# Mutating a nanobody against prophage PssSM-03

The target was prophage PssSM-03, from Pseudomonas.

Target sequence: MSKQFDMELFLAGVLTGSHATRRRHVRQAKIIQAEIAEHWQRKTPWAWQRKHVAWFLDHRLAERSQATRYYYLLTVQLLARRLETSWVFHR

Starting nanobody, numbered sequentially: EVQLVESGGGLVQPGRSLTLSCAASGFTVSDWFMGWYRQAPGKQRELVAAIIEGATLYADSVKGRFTISRDNAKNSIYLQMNSLRPEDTALYYCAAREADTDYTYWGQGTQVTVSS

Modelled complex:
Amino acid sequence: MSKQFDMELFLAGVLTGSHATRRRHVRQAKIIQAEIAEHWQRKTPWAWQRKHVAWFLDHRLAERSQATRYYYLLTVQLLARRLETSWVFHR
Amino acid sequence: EVQLVESGGGLVQPGRSLTLSCAASGFTVSDWFMGWYRQAPGKQRELVAAIIEGATLYADSVKGRFTISRDNAKNSIYLQMNSLRPEDTALYYCAAREADTDYTYWGQGTQVTVSS
């Protein structure tokens, strides 16, 4: 029986803020994970490159408001911190 | 019920300062995208400054002159506007948006007029 990836556990060491804010980050991170897995077949964040995350921000959020993009950029920053990488994206 | 109430607008001379305030109710400001927008006559509403968590964002035209801030105890945000110019004349709106929604809550607006 294979071990399932747990996004909440993965982010636990970098999550901060209120309970509501932490739940939002986990929810958004799961959305990013599902989209990258569907399009790129990269199942966990350990397999991500900058291009996978840039694709999500540019393709899946292209028709969304500036506020929605900014919300996701904050979650992406947490993911990058957890992966110990320095991805930089435009707002 | 979500409500946003702006205050602090007025008539000022170029080069002077104003502080706008927005008191929020029905939600916690530190959990939401909070922003200041402005609309001059005949122009589209534009984002001036925004804050969420510890991150801020500014329009290029106001960087270095305007500062957005948040007071969680008062559930309020502020816009400190320094070195005001005639082109800053507009109706200023407080705006709030919950994550993953397309709906923006707006205040009634507060007028800022910068003229000699």

All structures and binding effects here were computed, not measured.

## CDR2 and its neighbouring loops

Round 1 brought Thr56Trp, and predicted binding got worse. In the starting design, which served as the template, this CDR2 residue hydrogen-bonded through its backbone to the target's Tyr70. The mutant could not be placed reliably, so it is only a guess that the bulky tryptophan disturbed the loop.

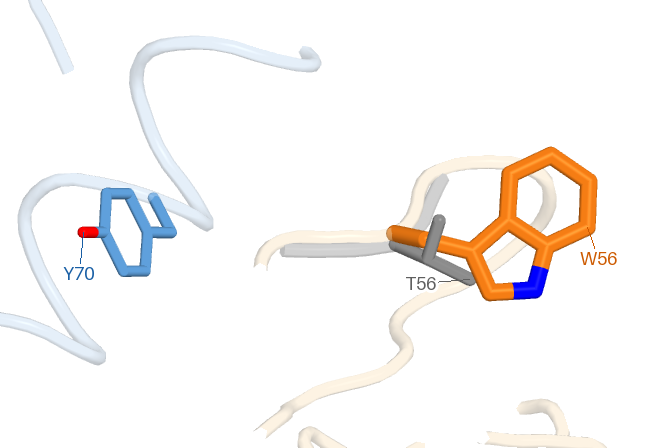
Thr56Trp beside target Tyr70, with the old side chain in gray, the new one in orange and the target in blue. Only one of the repeated predictions is pictured each time, with dashes for its possible hydrogen bonds; only those that persist from model to model count as bonds in the text.

In round 2, Leu57Thr + Asp100Leu left the nanobody a weaker predicted binder. Leu57 in CDR2 had rested against the target's Arg91, and Asp100 in CDR3 had formed a salt bridge with target Arg27. No trustworthy pose emerged, and neither mutation could be blamed alone.

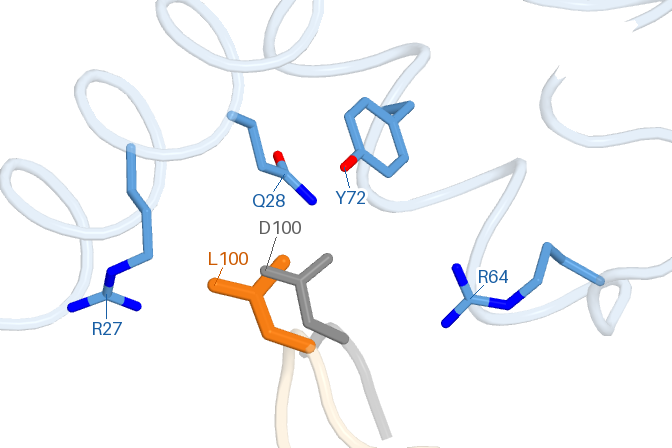
Asp100Leu among target Arg27, Gln28, Arg64 and Tyr72.

Against the template, round 3's Ile52Ala + Leu57Ile lost heavily on predicted affinity. Ile52 in CDR2 had covered a hydrophobic patch formed by the target's Tyr70, Tyr71 and Leu74. Alanine was plausibly too small for that job, though the pose was uncertain and the change at 57 may have contributed.

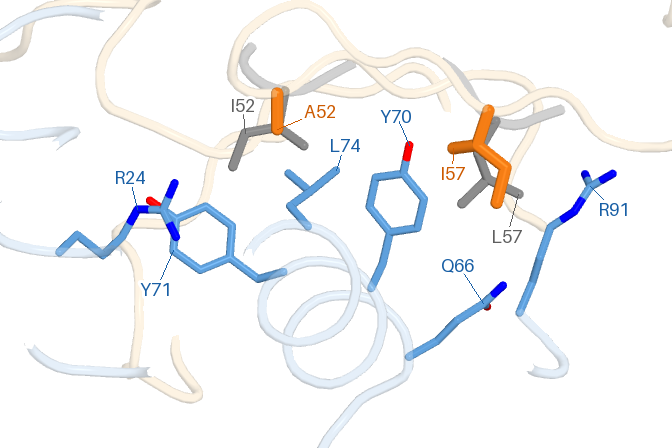
Ile52Ala + Leu57Ile with target Tyr70, Tyr71, Leu74 and Arg91.

The predicted consequence of Asp31Asn + Ala55Gly in round 4 was greatly weakened binding. Asp31 in CDR1 had hydrogen-bonded to target Ser18 and Thr21, while Ala55 in CDR2 only grazed the surface. Losing the charge or loosening the loop could have hurt, but there was no dependable pose to consult.

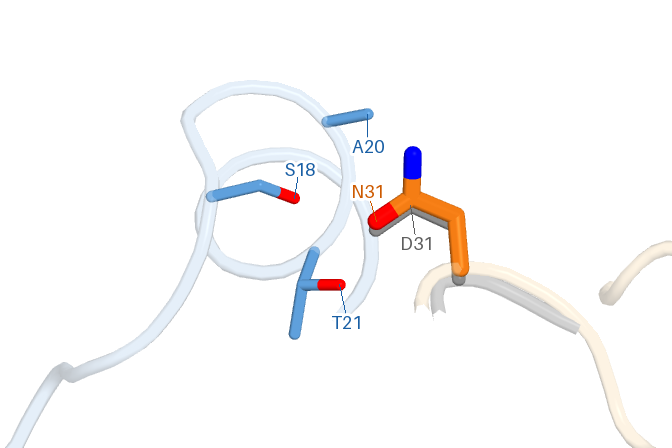
Asp31Asn, overlaid on the template's pose, near target Ser18, Ala20 and Thr21.

When it came to Ile52Leu in round 5, predicted binding got much better. Leucine lay against target Tyr70, Tyr71 and Leu74 just as isoleucine had, and the nanobody's Ala55 gained a backbone hydrogen bond to Tyr70. Moving the side chain's branch one carbon outward probably improved the fit. This variant became the template.

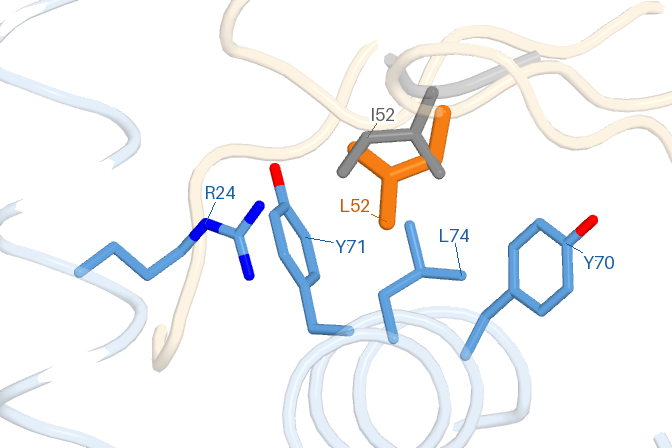
Ile52Leu against target Arg24, Tyr70, Tyr71 and Leu74.

Glu53Val, in round 6, left a far weaker predicted binder. This CDR2 glutamate had formed a salt bridge with the target's Arg24, hydrogen-bonded to His25 and leaned on Thr21 and Leu74. Valine's short, nonpolar side chain cannot make those polar bonds, a likely explanation even without a reliable pose.

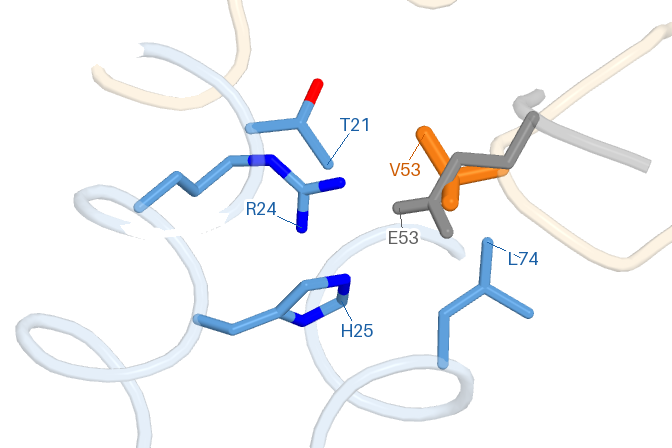
Glu53Val, overlaid on the template's pose, with target Thr21, Arg24, His25 and Leu74.

## Around the target's Tyr70 and Tyr71

In round 7, Phe33Tyr + Arg97His beat the template on predicted affinity and replaced it. Position 33 in CDR1 still packed against target Ala67, Tyr70 and Tyr71, and position 97 in CDR3 against Ala67, both keeping backbone hydrogen bonds to Tyr71. Elsewhere, the nanobody's Asp102 gained packing with target Arg64 and hydrogen bonds to Ser65, while its own Ala55, Thr56 and Ala99 lost backbone bonds. CDR3 may have settled more favorably, but neither mutation could take sole credit.

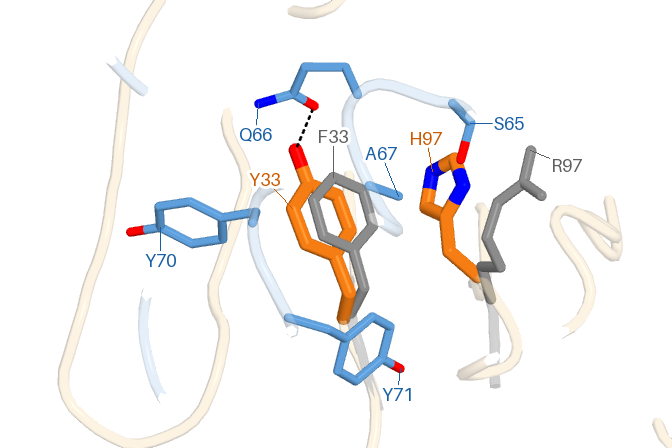
Phe33Tyr + Arg97His beside target Ser65, Ala67, Tyr70 and Tyr71.

The consequence of round 8's Leu52Tyr + Ala99Gly was sharply weakened binding in the model. Tyr52 kept the hydrophobic contacts and hydrogen-bonded to target Arg24, but the nanobody's Glu53 lost its salt bridge to that arginine. Gly99 in CDR3 gave up most of alanine's packing against target Arg24 and Tyr71. The large ring may have crowded out a better interaction.

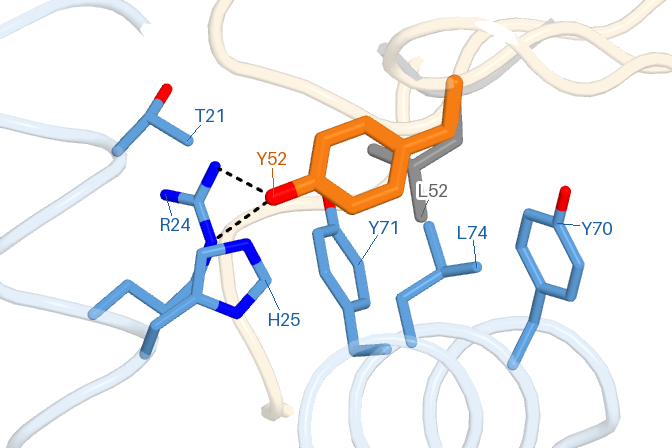
Leu52Tyr among target Arg24, Tyr70, Tyr71 and Leu74.

With Asp31Tyr + Tyr33Phe in round 9, predicted binding got worse. Tyr31 merely rested on target Ser18, where aspartate had hydrogen-bonded to Ser18 and Thr21. Phe33 kept its position's contacts, making the lost bonds the more visible suspect, although the missing hydroxyl at 33 could also have mattered.

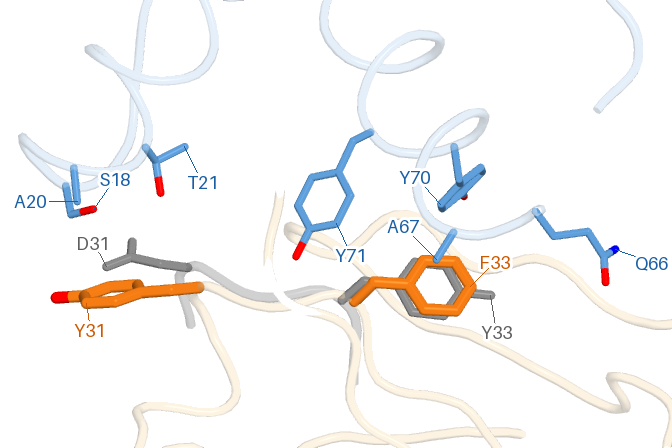
Asp31Tyr + Tyr33Phe with target Ser18, Thr21, Ala67, Tyr70 and Tyr71.

Round 10's Ala55Ser left an about equally good predicted binder. Alanine had only brushed the target's Tyr70, whereas serine hydrogen-bonded to Tyr70 and Arg91. Such bonds may simply replace ones made with water. The template kept alanine.

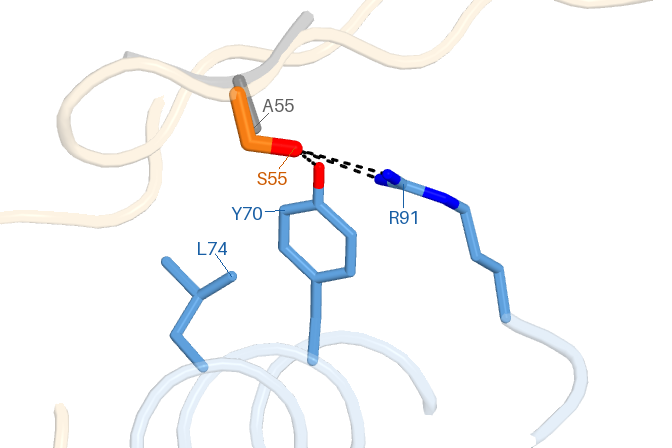
Ala55Ser near target Tyr70, Leu74 and Arg91.

Against the template, Leu52Ile + Asp102Tyr lost badly on predicted affinity in round 11. It undid the favorable leucine swap and removed a CDR3 aspartate that had formed a salt bridge with target Arg64 and hydrogen bonds with Ser65 and Thr68. Both changes plausibly hurt, but the model found no convincing placement.

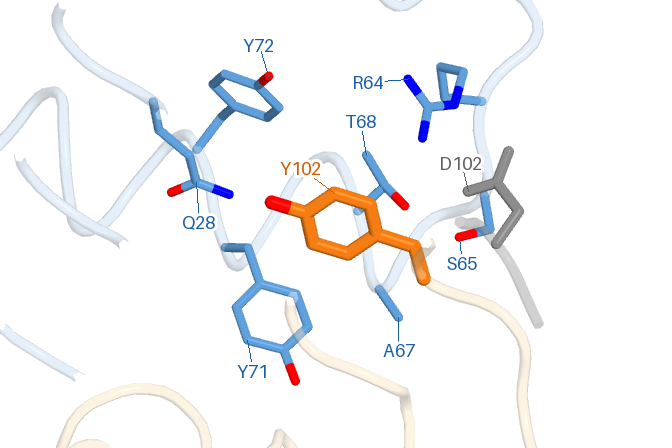
Asp102Tyr, overlaid on the template's pose, by target Arg64, Ser65 and Thr68.

Trp32Asn + Tyr33Arg in round 12 resulted in weakened predicted binding. Position 32 in CDR1 hardly touched target Tyr71 before or after, and Arg33 retained tyrosine's contacts with Ala67, Tyr70 and Tyr71. New hydrogen bonds even appeared elsewhere, so the contacts did not explain the loss.

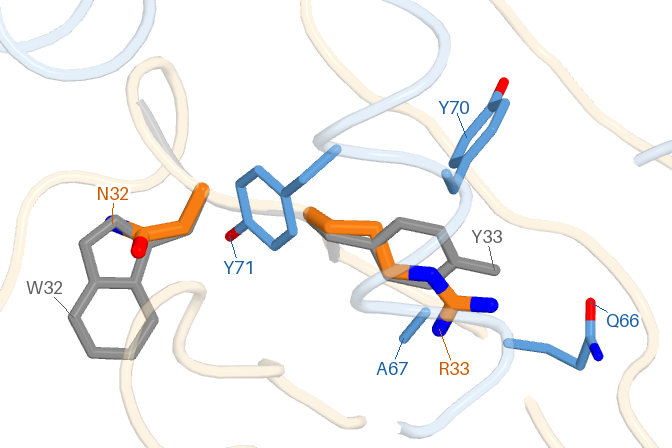
Trp32Asn + Tyr33Arg beside target Gln66, Ala67, Tyr70 and Tyr71.

## The target's Ser18 to Gln28 stretch and its surroundings

As for Ala99Gly + Asp100Glu in round 13, predicted binding stayed about where it was, and the template was retained. Glu100 preserved the salt bridge to target Arg27 but dropped the hydrogen bonds to Gln28 and Arg64, while Gly99 again shed packing. Tolerance of glycine here pointed toward Tyr52 as the main problem in round 8.

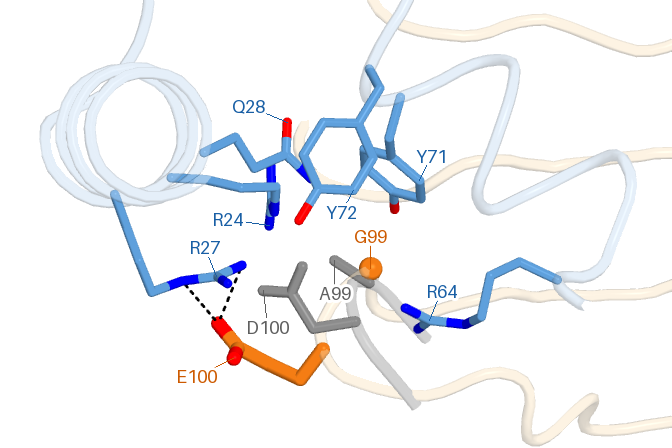
Ala99Gly + Asp100Glu with target Arg24, Arg27, Gln28, Arg64 and Tyr71.

In round 14, Asp31Gly + Ala55Tyr left the nanobody a much weaker predicted binder. Tyr55 gained contacts with target Leu74 and Gln77, but Gly31 lost the hydrogen bonds to Ser18 and Thr21. The nanobody's Glu53 also lost its hold on target Thr21 and His25. These losses apparently outweighed the gains.

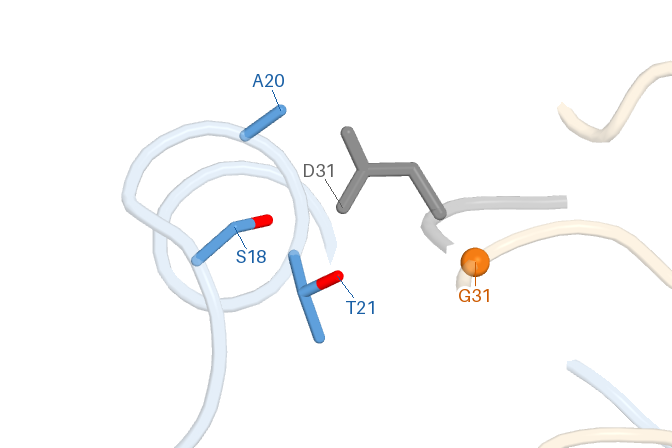
Asp31Gly near target Ser18, Ala20 and Thr21.

Round 15's Leu52Val + Glu53Asn fell far behind the template on predicted affinity. The smaller Val52 no longer packed against target Tyr71. Asn53 hydrogen-bonded to target Arg24 and His25 but lost the salt bridge and the contact with Thr21. Reach and charge may both have mattered.

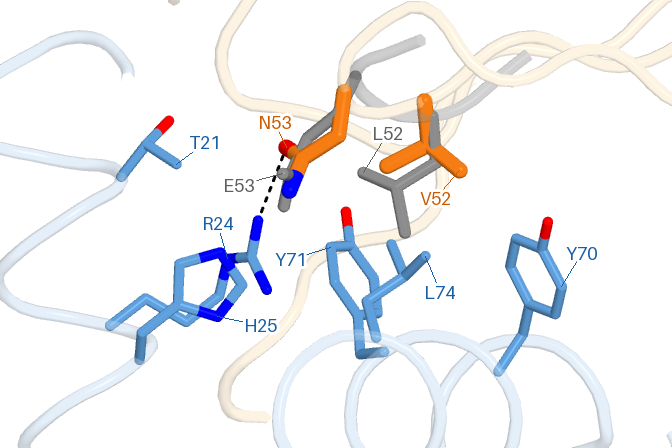
Leu52Val + Glu53Asn among target Thr21, Arg24, His25, Tyr71 and Leu74.

The computed consequence of Tyr33Phe + Glu98Phe in round 16 was weakened binding. Position 33 kept its contacts, and position 98 in CDR3 still only skimmed target Tyr71, leaving no clear cause. Every replacement of Tyr33 had fared worse, though always alongside another mutation.

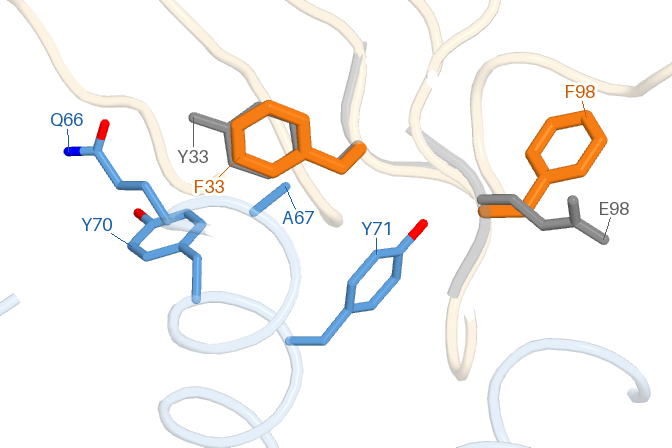
Tyr33Phe + Glu98Phe beside target Gln66, Ala67, Tyr70 and Tyr71.

When it came to Ser30Glu in round 17, predicted binding hardly moved. This CDR1 serine had just reached target Thr21, and glutamate made only glancing contact with Ser18 and Thr21. The added charge seemingly found no useful partner, and the template kept serine.

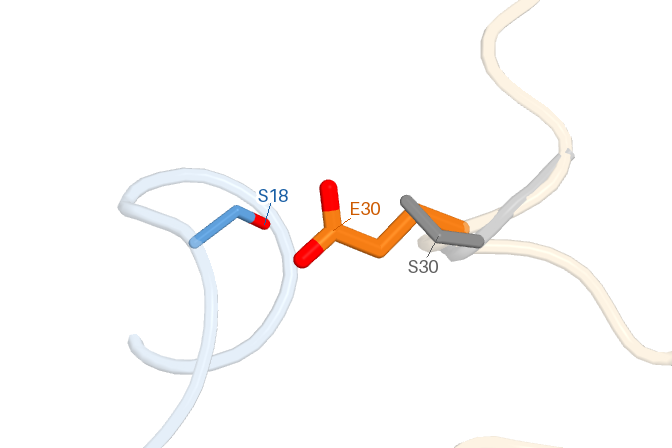
Ser30Glu near target Ser18.

Asp100Ile in round 18 left a roughly equivalent predicted binder and was not adopted. Isoleucine gave up the salt bridge to target Arg27 and the hydrogen bonds to Gln28 and Arg64. The nanobody's Asp102 lost contacts too, while its Thr56 and His97 gained some, perhaps compensating. The bridge thus looked dispensable, casting suspicion on Leu57Thr in round 2, albeit on a different template.

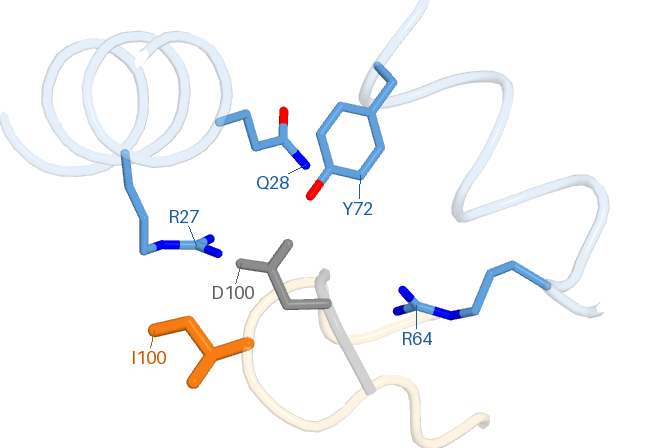
Asp100Ile among target Arg27, Gln28, Arg64 and Tyr72.

## The whole interface

The best design came from round 7 and carried Phe33Tyr + Ile52Leu + Arg97His. It had a confidently modelled interface and was predicted to bind far better than the starting nanobody.

Its sequence: EVQLVESGGGLVQPGRSLTLSCAASGFTVSDWYMGWYRQAPGKQRELVAAILEGATLYADSVKGRFTISRDNAKNSIYLQMNSLRPEDTALYYCAAHEADTDYTYWGQGTQVTVSS

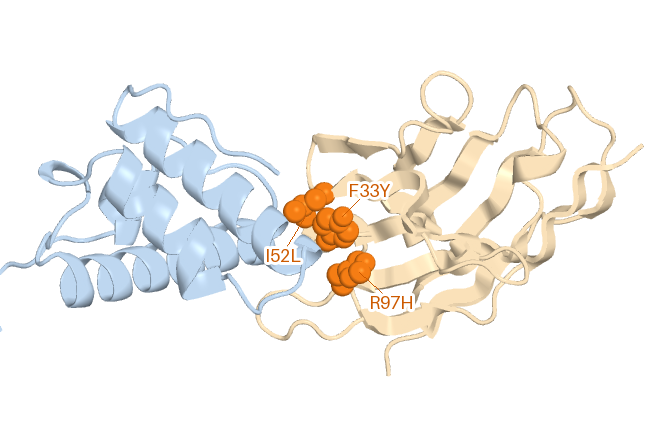
The final complex, with the target in pale blue, the nanobody in pale orange and side chains changed from the start as orange spheres.

The predictions favored a hydrophobic centre flanked by acidic residues. On the target's Tyr70, Tyr71 and Leu74, they preferred leucine at nanobody position 52, the only gain traced to a single mutation. Beside it, they favored Tyr33 and His97 as a pair over target Ala67.

Around that centre, the clearest preference was for Glu53, facing target Arg24 and His25. Asp31, facing target Ser18 and Thr21, and Asp102, facing target Arg64, Ser65 and Thr68, also looked worth keeping, although that evidence came from double mutations. Nanobody positions 30, 55, 99 and 100 tolerated some changes without benefit.

Overall, the predictions argued against smaller, beta-branched or aromatic residues at 52, tryptophan at 56, and giving up the carboxylates at 31, 53 and 102.